# Mutating a minibinder against a Streptomyces PNKP phosphatase domain protein

The target is a Streptomyces protein containing a polynucleotide kinase (PNKP) phosphatase domain, and the sequence here may be just one domain of it. The site combines a helical face with neighboring strands and loops, offering a hydrophobic patch bordered by charged residues.

Target sequence: MNDQPPVEPYVADPSLPSAVMCDIDGTLALRGDRGPYDFTRCDEDLLNVSVRQALHSFRRADDDVIVLLSGRGEEHREKTEEWLRRHEVPYDELWMRAAGDGRRDDVVKAELFDRHVRHRFAVRVSLDDRDRVVAVWRRMGLPTWQVNYGDF

The starting binder, 66 residues long: MEKELLPSTDIVYLFRLKDEDGQEFIALAYTKKKYLDVFDAITGEDIDFEADFTGDDENLKMTRKN

The two are predicted to dock like this:
Amino acid sequence: MNDQPPVEPYVADPSLPSAVMCDIDGTLALRGDRGPYDFTRCDEDLLNVSVRQALHSFRRADDDVIVLLSGRGEEHREKTEEWLRRHEVPYDELWMRAAGDGRRDDVVKAELFDRHVRHRFAVRVSLDDRDRVVAVWRRMGLPTWQVNYGDF
Amino acid sequence: MEKELLPSTDIVYLFRLKDEDGQEFIALAYTKKKYLDVFDAITGEDIDFEADFTGDDENLKMTRKN
């Protein structure tokens, strides 16, 4: 039960640019019949329209920087970026799991946050679907919307 | 119009709306800025609504503009 990685508390610095974080798998991209780790077909995923529209709204309202954090390996970057372009997903940065990194999603995303986001942006909210990752964001003090089939 | 407040932040309130015909909408209300975005929950089409921001932020009155 209590096997969560330790996390450093986060308090947004209002002098930094405002940002929203968003996950891809299970949040923006909905897999069909592919396995949850079969990323060779990730270009075939369906769009979660509600999440994309929420990202557009954040941009329209506050010009938020949109940072995508993904547990997909870097070897799938090209297909992922092509999918994002095709579905008109607004984003400024995409940070992904290093190729060959087999660690749990919550560990990888916490590291990506610490390395690329924590000191650069005032993050307003994170959108994610996975319980383990949502728990990490919430334990550090980051407001988080847990998404499920267009539900927030 | 049925209205459900969804988990929200102190910057933006999130609502699910449902009309008499069963059409569902997502509303993002930026109450500090008095700005409202509404879209069809399935198609993503932007829908023209207005809100009365003078009342309770958690029970925001929203009306579809035809």

All structures and binding outcomes here are computed predictions, and none comes from an experiment.

At the start, the binder's first three strands cover target Ala54, Val125, Trp145 and Phe152. Binder Tyr30, the fourth strand and nearby loops follow the target helix from Ser50 to Asp62. Each mutant is made from the current lead, the best design so far, and compared with it.

## 1. K65L

K65L is predicted to diminish binding sharply. Neither lysine nor leucine makes steady target contact from this loop, yet the binder shifts: its Thr9 leaves target Val125 and Trp145, and its Leu14 leaves Phe152. The contacts don't explain why. Lys65 stays.

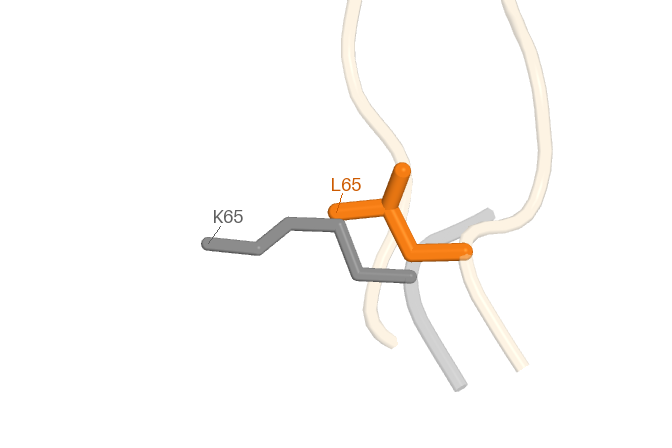
K65L, with the old side chain gray and the new one orange; target residues, blue in close-ups, are too distant to be drawn here. In every panel, a dashed line is a polar contact in that particular model; a bond that most other predictions lack is treated as absent in the text.

## 2. L14I, R16N, Y30I

Together, L14I, R16N and Y30I are predicted to destabilize the complex severely, leaving no reliable pose. In the lead, binder Leu14 rests on target Trp145 and Phe152, Arg16 pairs with Asp151, and Tyr30 hydrogen-bonds to the helix. The mutations reshape the first side chain, neutralize the second and remove the third's ring and hydroxyl, so any could be responsible.

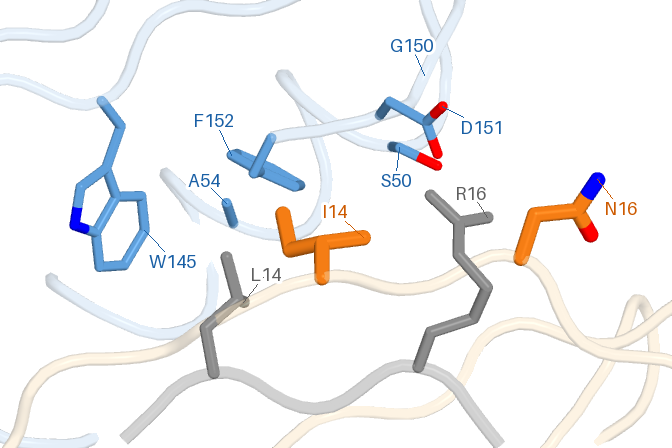
L14I and R16N overlaid on the earlier pose, near target Trp145, Asp151 and Phe152.

## 3. Y35R

Y35R is predicted to boost binding, and this mutant becomes the current lead. On the fourth strand, arginine lies against target Arg60 and Ala61, as tyrosine does. It also brings a positive charge close to Arg60, which is normally unfavorable, so the contacts don't account for the gain.

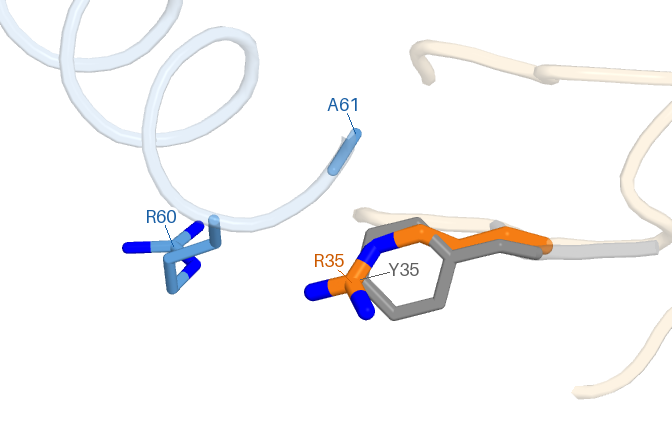
Y35R beside target Arg60 and Ala61.

## 4. T9A

With T9A, the prediction is a greatly destabilized complex. Threonine on the first strand touches target Val125 and Trp145, whereas alanine finds no steady partner. The binder shifts, and its Lys33 stops packing against target Asp62. The smaller side chain may anchor the strand too weakly in this sequence context.

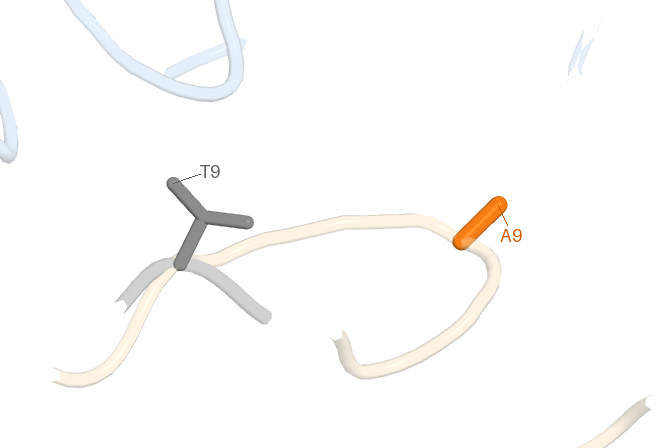
T9A, with no target residue near enough to be drawn.

## 5. P7N, T9A, V12L

Combining P7N, T9A and V12L is predicted to stabilize the complex, and all three carry forward. Binder Asn7 lies against target Trp145, and the backbone hydrogen bond to that residue passes from Pro7 to Ser8. On the second strand, Leu12 reaches both target Phe58 and Trp145, where the lead's valine reaches only Phe58. Binder Leu28 also picks up Trp145, while Ile11 leaves target Arg124.

Ala9 now holds the contacts with Val125 and Trp145 that it loses when introduced alone. Its effect evidently depends on its neighbors.

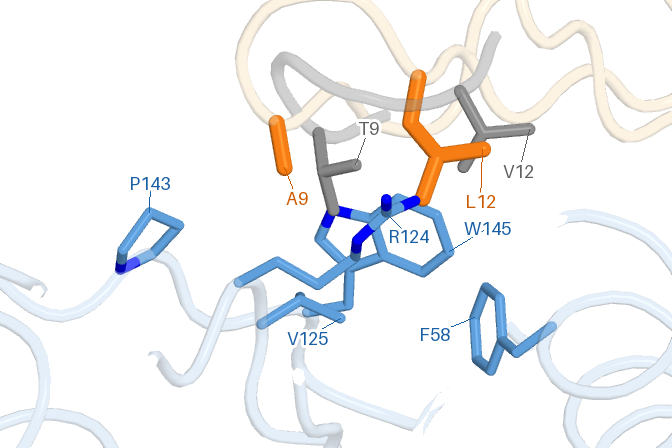
T9A and V12L among target Phe58, Val125 and Trp145.

## 6. Y30E, F39T

The pair Y30E and F39T is predicted to diminish binding drastically, and the binder cannot be placed with confidence. In the lead, Tyr30 covers target Phe58 and Ala61, while Phe39 covers Ser50 and Gln53. Removing both rings probably takes too much surface away from the helix.

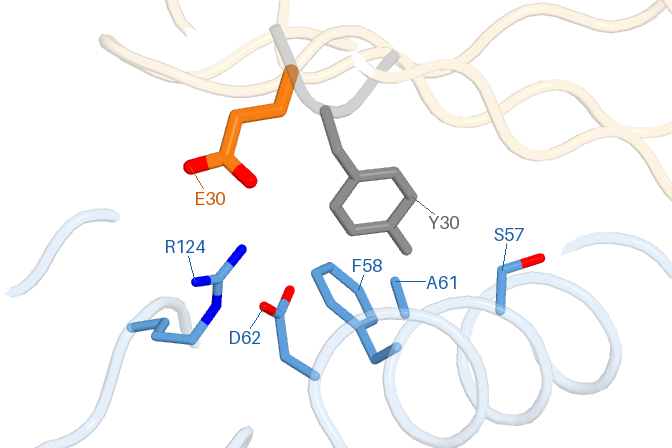
Y30E near target Ser57, Phe58, Ala61 and Asp62.

## 7. Y30R

Y30R alone is predicted to destabilize the complex markedly. At this third-strand position, arginine still hydrogen-bonds to target Ser57 and adds a salt bridge to Asp62, but loses tyrosine's packing and backbone hydrogen bond with Phe58. Binder Ser8, Ala9 and Leu14 lose contacts too. A new charge pair appears to be a poor substitute for the ring.

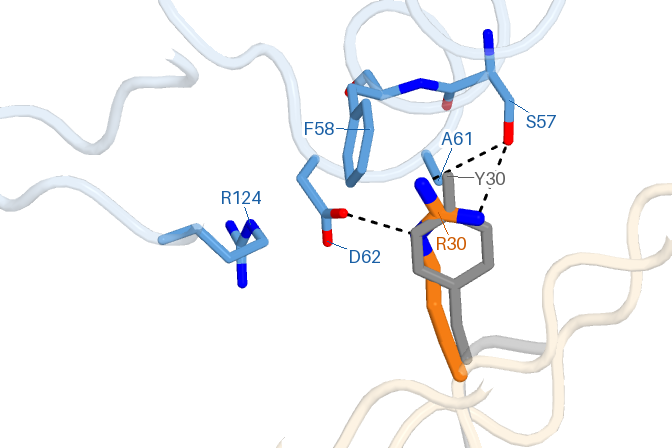
Y30R with target Ser57, Phe58, Ala61 and Asp62.

## 8. L28S

L28S is predicted to diminish binding steeply, with no dependable pose. Leu28, on the third strand, spans target Ala54 and Trp145, linking the helical and strand portions of the site. Small, polar serine would probably leave that hydrophobic space unfilled.

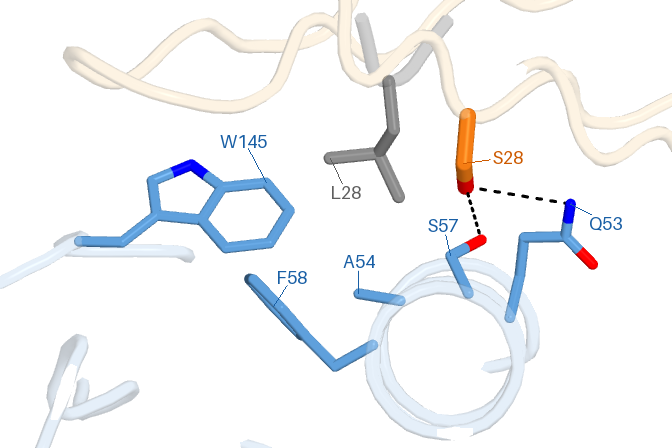
L28S facing target Ala54, Phe58 and Trp145.

## 9. L28F, I42L

Making L28F and I42L is predicted to destabilize the complex heavily, again leaving the pose uncertain. Binder Ile42, in a loop, only grazes target Val49, so position 28 is the likelier cause. A rigid ring may not fit where leucine meets Ala54 and Trp145, though this mutant doesn't isolate that effect.

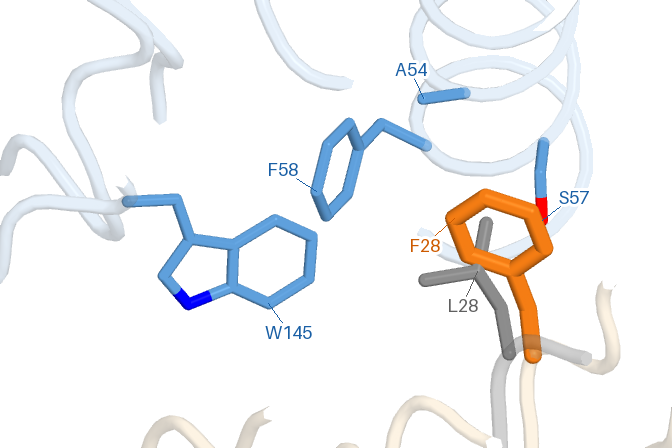
L28F beside target Ala54, Ser57, Phe58 and Trp145.

## 10. N7G, A9V, L12V

N7G, A9V and L12V are jointly predicted to diminish binding. Binder Val9 adds contact with target Pro143, and Leu28 gains Ser57 and Phe58. However, Gly7 and Val12 only brush target Trp145, and Val12 hardly reaches Phe58. Looser packing around those two rings may outweigh the additions.

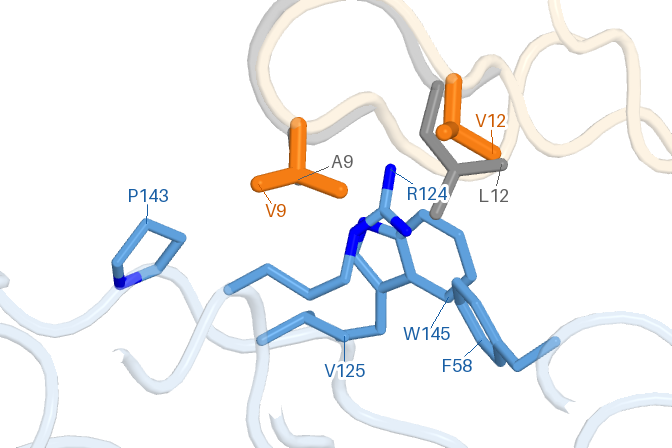
A9V and L12V near target Phe58, Val125, Pro143 and Trp145.

## 11. R35Y, D48P

R35Y with D48P is predicted to destabilize the complex. The restored tyrosine touches target Ala61 but not Arg60, and binder Ile26 loses target Phe152. Loop position 48 has no lasting target contact either way. This agrees with mutant 3's preference for arginine, although proline's backbone restriction could contribute.

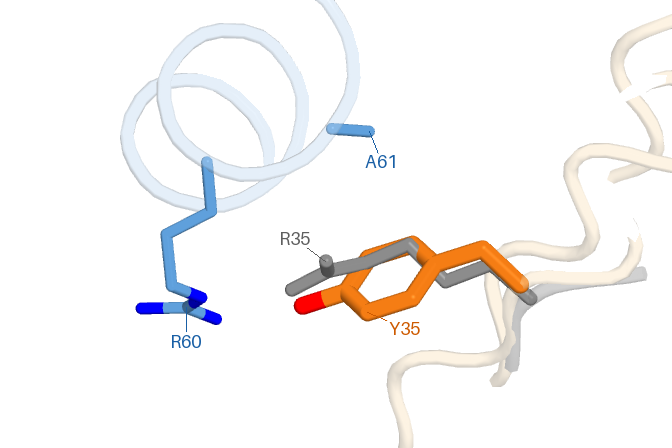
R35Y next to target Arg60 and Ala61.

## 12. S8L, F39T

For S8L plus F39T, the prediction is greatly diminished binding and no trustworthy pose. Binder Ser8 bonds to target Trp145 through its backbone, which leucine could in principle also do. Threonine can hardly match Phe39's coverage of target Ser50 and Gln53, making it the stronger suspect.

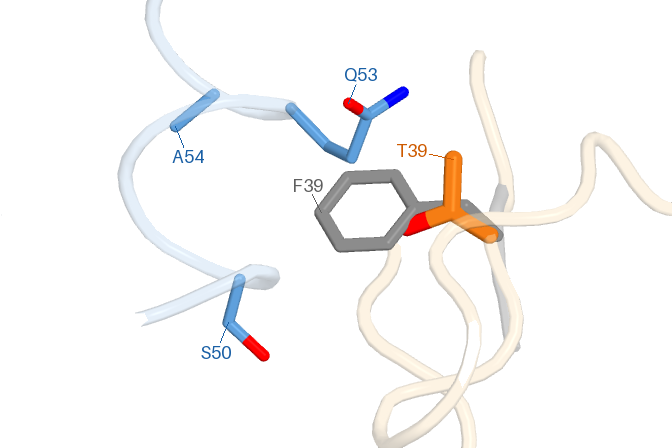
F39T beside target Ser50, Gln53 and Ala54.

## 13. D37M, A41G, D46E

The set D37M, A41G and D46E is predicted to destabilize the complex severely, and no clear pose emerges. In the lead, binder Asp37 and Asp46 both form salt bridges with target Arg60, Asp37 hydrogen-bonds to Ser57, and Ala41 makes a backbone hydrogen bond to Ser50. Methionine removes a charge, glycine adds flexibility and glutamate lengthens an acidic side chain. Any of these could upset the polar network.

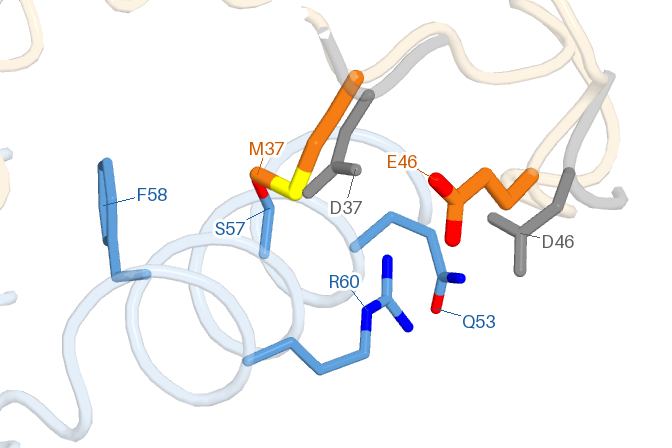
D37M and D46E overlaid on the earlier pose, near target Gln53, Ser57 and Arg60.

## 14. F39Q

On its own, F39Q is predicted to diminish binding sharply, leaving the binder without a reliable placement. Glutamine might seem a natural partner for polar target Ser50 and Gln53. The result suggests that this fourth-strand position instead needs phenylalanine's broad, nonpolar face against the helix.

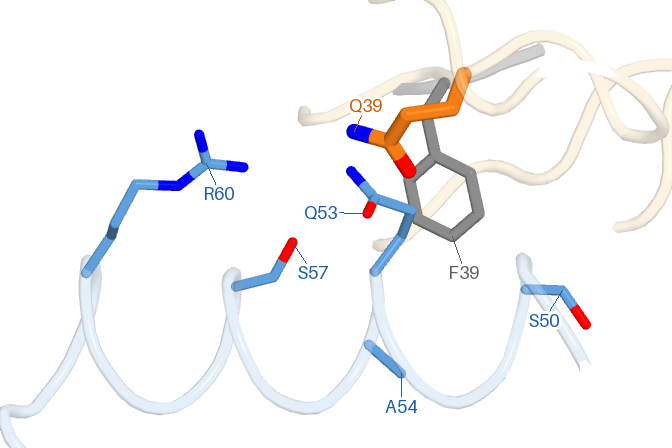
F39Q near target Ser50, Gln53 and Ala54.

## 15. N7G, Y30F, G55D

N7G, Y30F and G55D together are predicted to destabilize the complex greatly. Binder Phe30 sits against target Ser57, Phe58 and Ala61 but lacks the hydroxyl for tyrosine's hydrogen bonds. Gly7 scarcely meets target Trp145, and loop position 55 has no steady contact before or after. New contacts with target Pro143 and Phe152 don't compensate. The missing hydroxyl is a plausible cause, but it isn't tested alone.

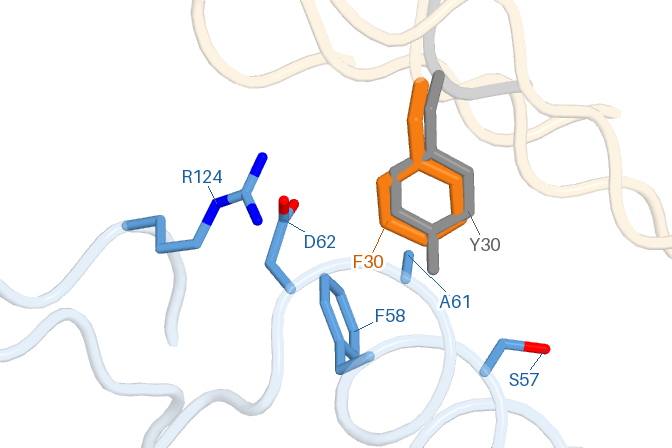
Y30F against target Ser57, Phe58 and Ala61.

## 16. A9V, R35Q, G55D

Introducing A9V, R35Q and G55D is predicted to diminish binding by a wide margin. Binder Val9 trades target Val125 for Pro143, and Gln35 keeps Ala61 but loses Arg60. Asp55 again has no steady partner, but since it appears in both this mutant and the previous one, an indirect cost is possible.

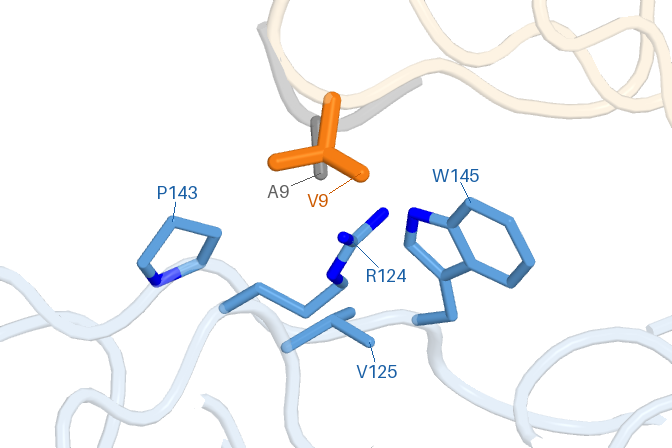
A9V among target Val125, Pro143 and Trp145.

## 17. I11D, I42K

I11D and I42K are predicted to boost binding strongly, and both enter the current lead. Binder Ile11 has no steady target contact, whereas aspartate in that loop forms a salt bridge with target Arg124. Lys42, like isoleucine, only skims target Val49. The charge pair is the likeliest explanation, though replacing two little-used hydrophobic side chains with polar ones may also help.

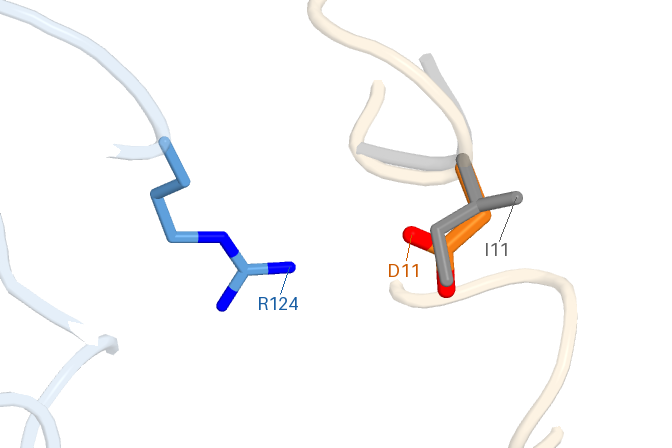
I11D beside target Arg124.

## 18. L12V, Y30W

L12V with Y30W is predicted to leave binding about the same, so the lead is kept. Binder Trp30 covers target Ser57, Phe58 and Ala61, and a hydrogen bond to Asp62 replaces tyrosine's bonds. Val12 retains target Phe58 and Trp145, and Ala9 gains Trp145, but Asp11 loses its salt bridge. The gains and losses may cancel.

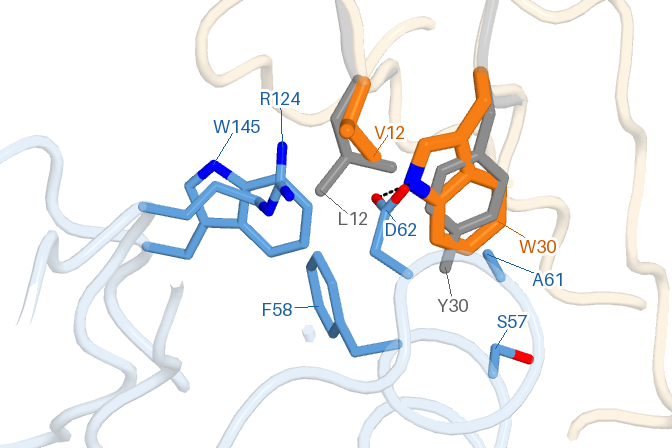
Y30W and L12V with target Phe58, Asp62, Arg124 and Trp145.

## The final design

The best design is mutant 17, predicted to bind far better than the start. It carries P7N, T9A, I11D, V12L, Y35R and I42K.

Final sequence: MEKELLNSADDLYLFRLKDEDGQEFIALAYTKKKRLDVFDAKTGEDIDFEADFTGDDENLKMTRKN

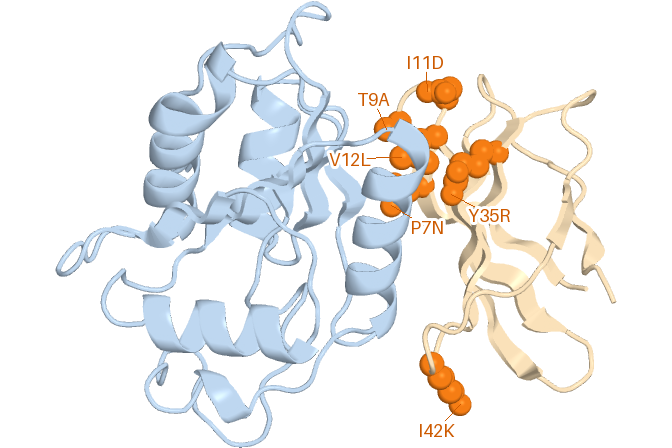
The final complex, with the target pale blue, the binder pale orange and side chains that differ from the start as orange spheres.

## What this target wants from a binder

The predictions favor aliphatic packing around target Phe58, Trp145 and Phe152, supplied by binder Leu12, Leu14, Ile26 and Leu28. Leucine looks especially important at 28, while valine can serve at 12 in some contexts. Asn7, Ala9 and Leu12 are favored as a group, accompanied by a backbone hydrogen bond from Ser8 to target Trp145.

Along the target helix, they favor phenylalanine at binder position 39 and an aromatic hydrogen-bond donor at 30, meaning tyrosine or possibly tryptophan. Arginine is preferred at 35 despite the nearby like charge.

At the rim, the favored design matches charges: binder Asp11 with target Arg124, Arg16 with Asp151, Lys33 with Asp62, and Asp37 and Asp46 with Arg60.

The predictions argue against removing the rings at binder positions 30 and 39, putting a small polar residue or probably a bulky ring at 28, and shrinking Thr9 alone. Even a position away from the interface, such as Lys65, should not be assumed safe to change.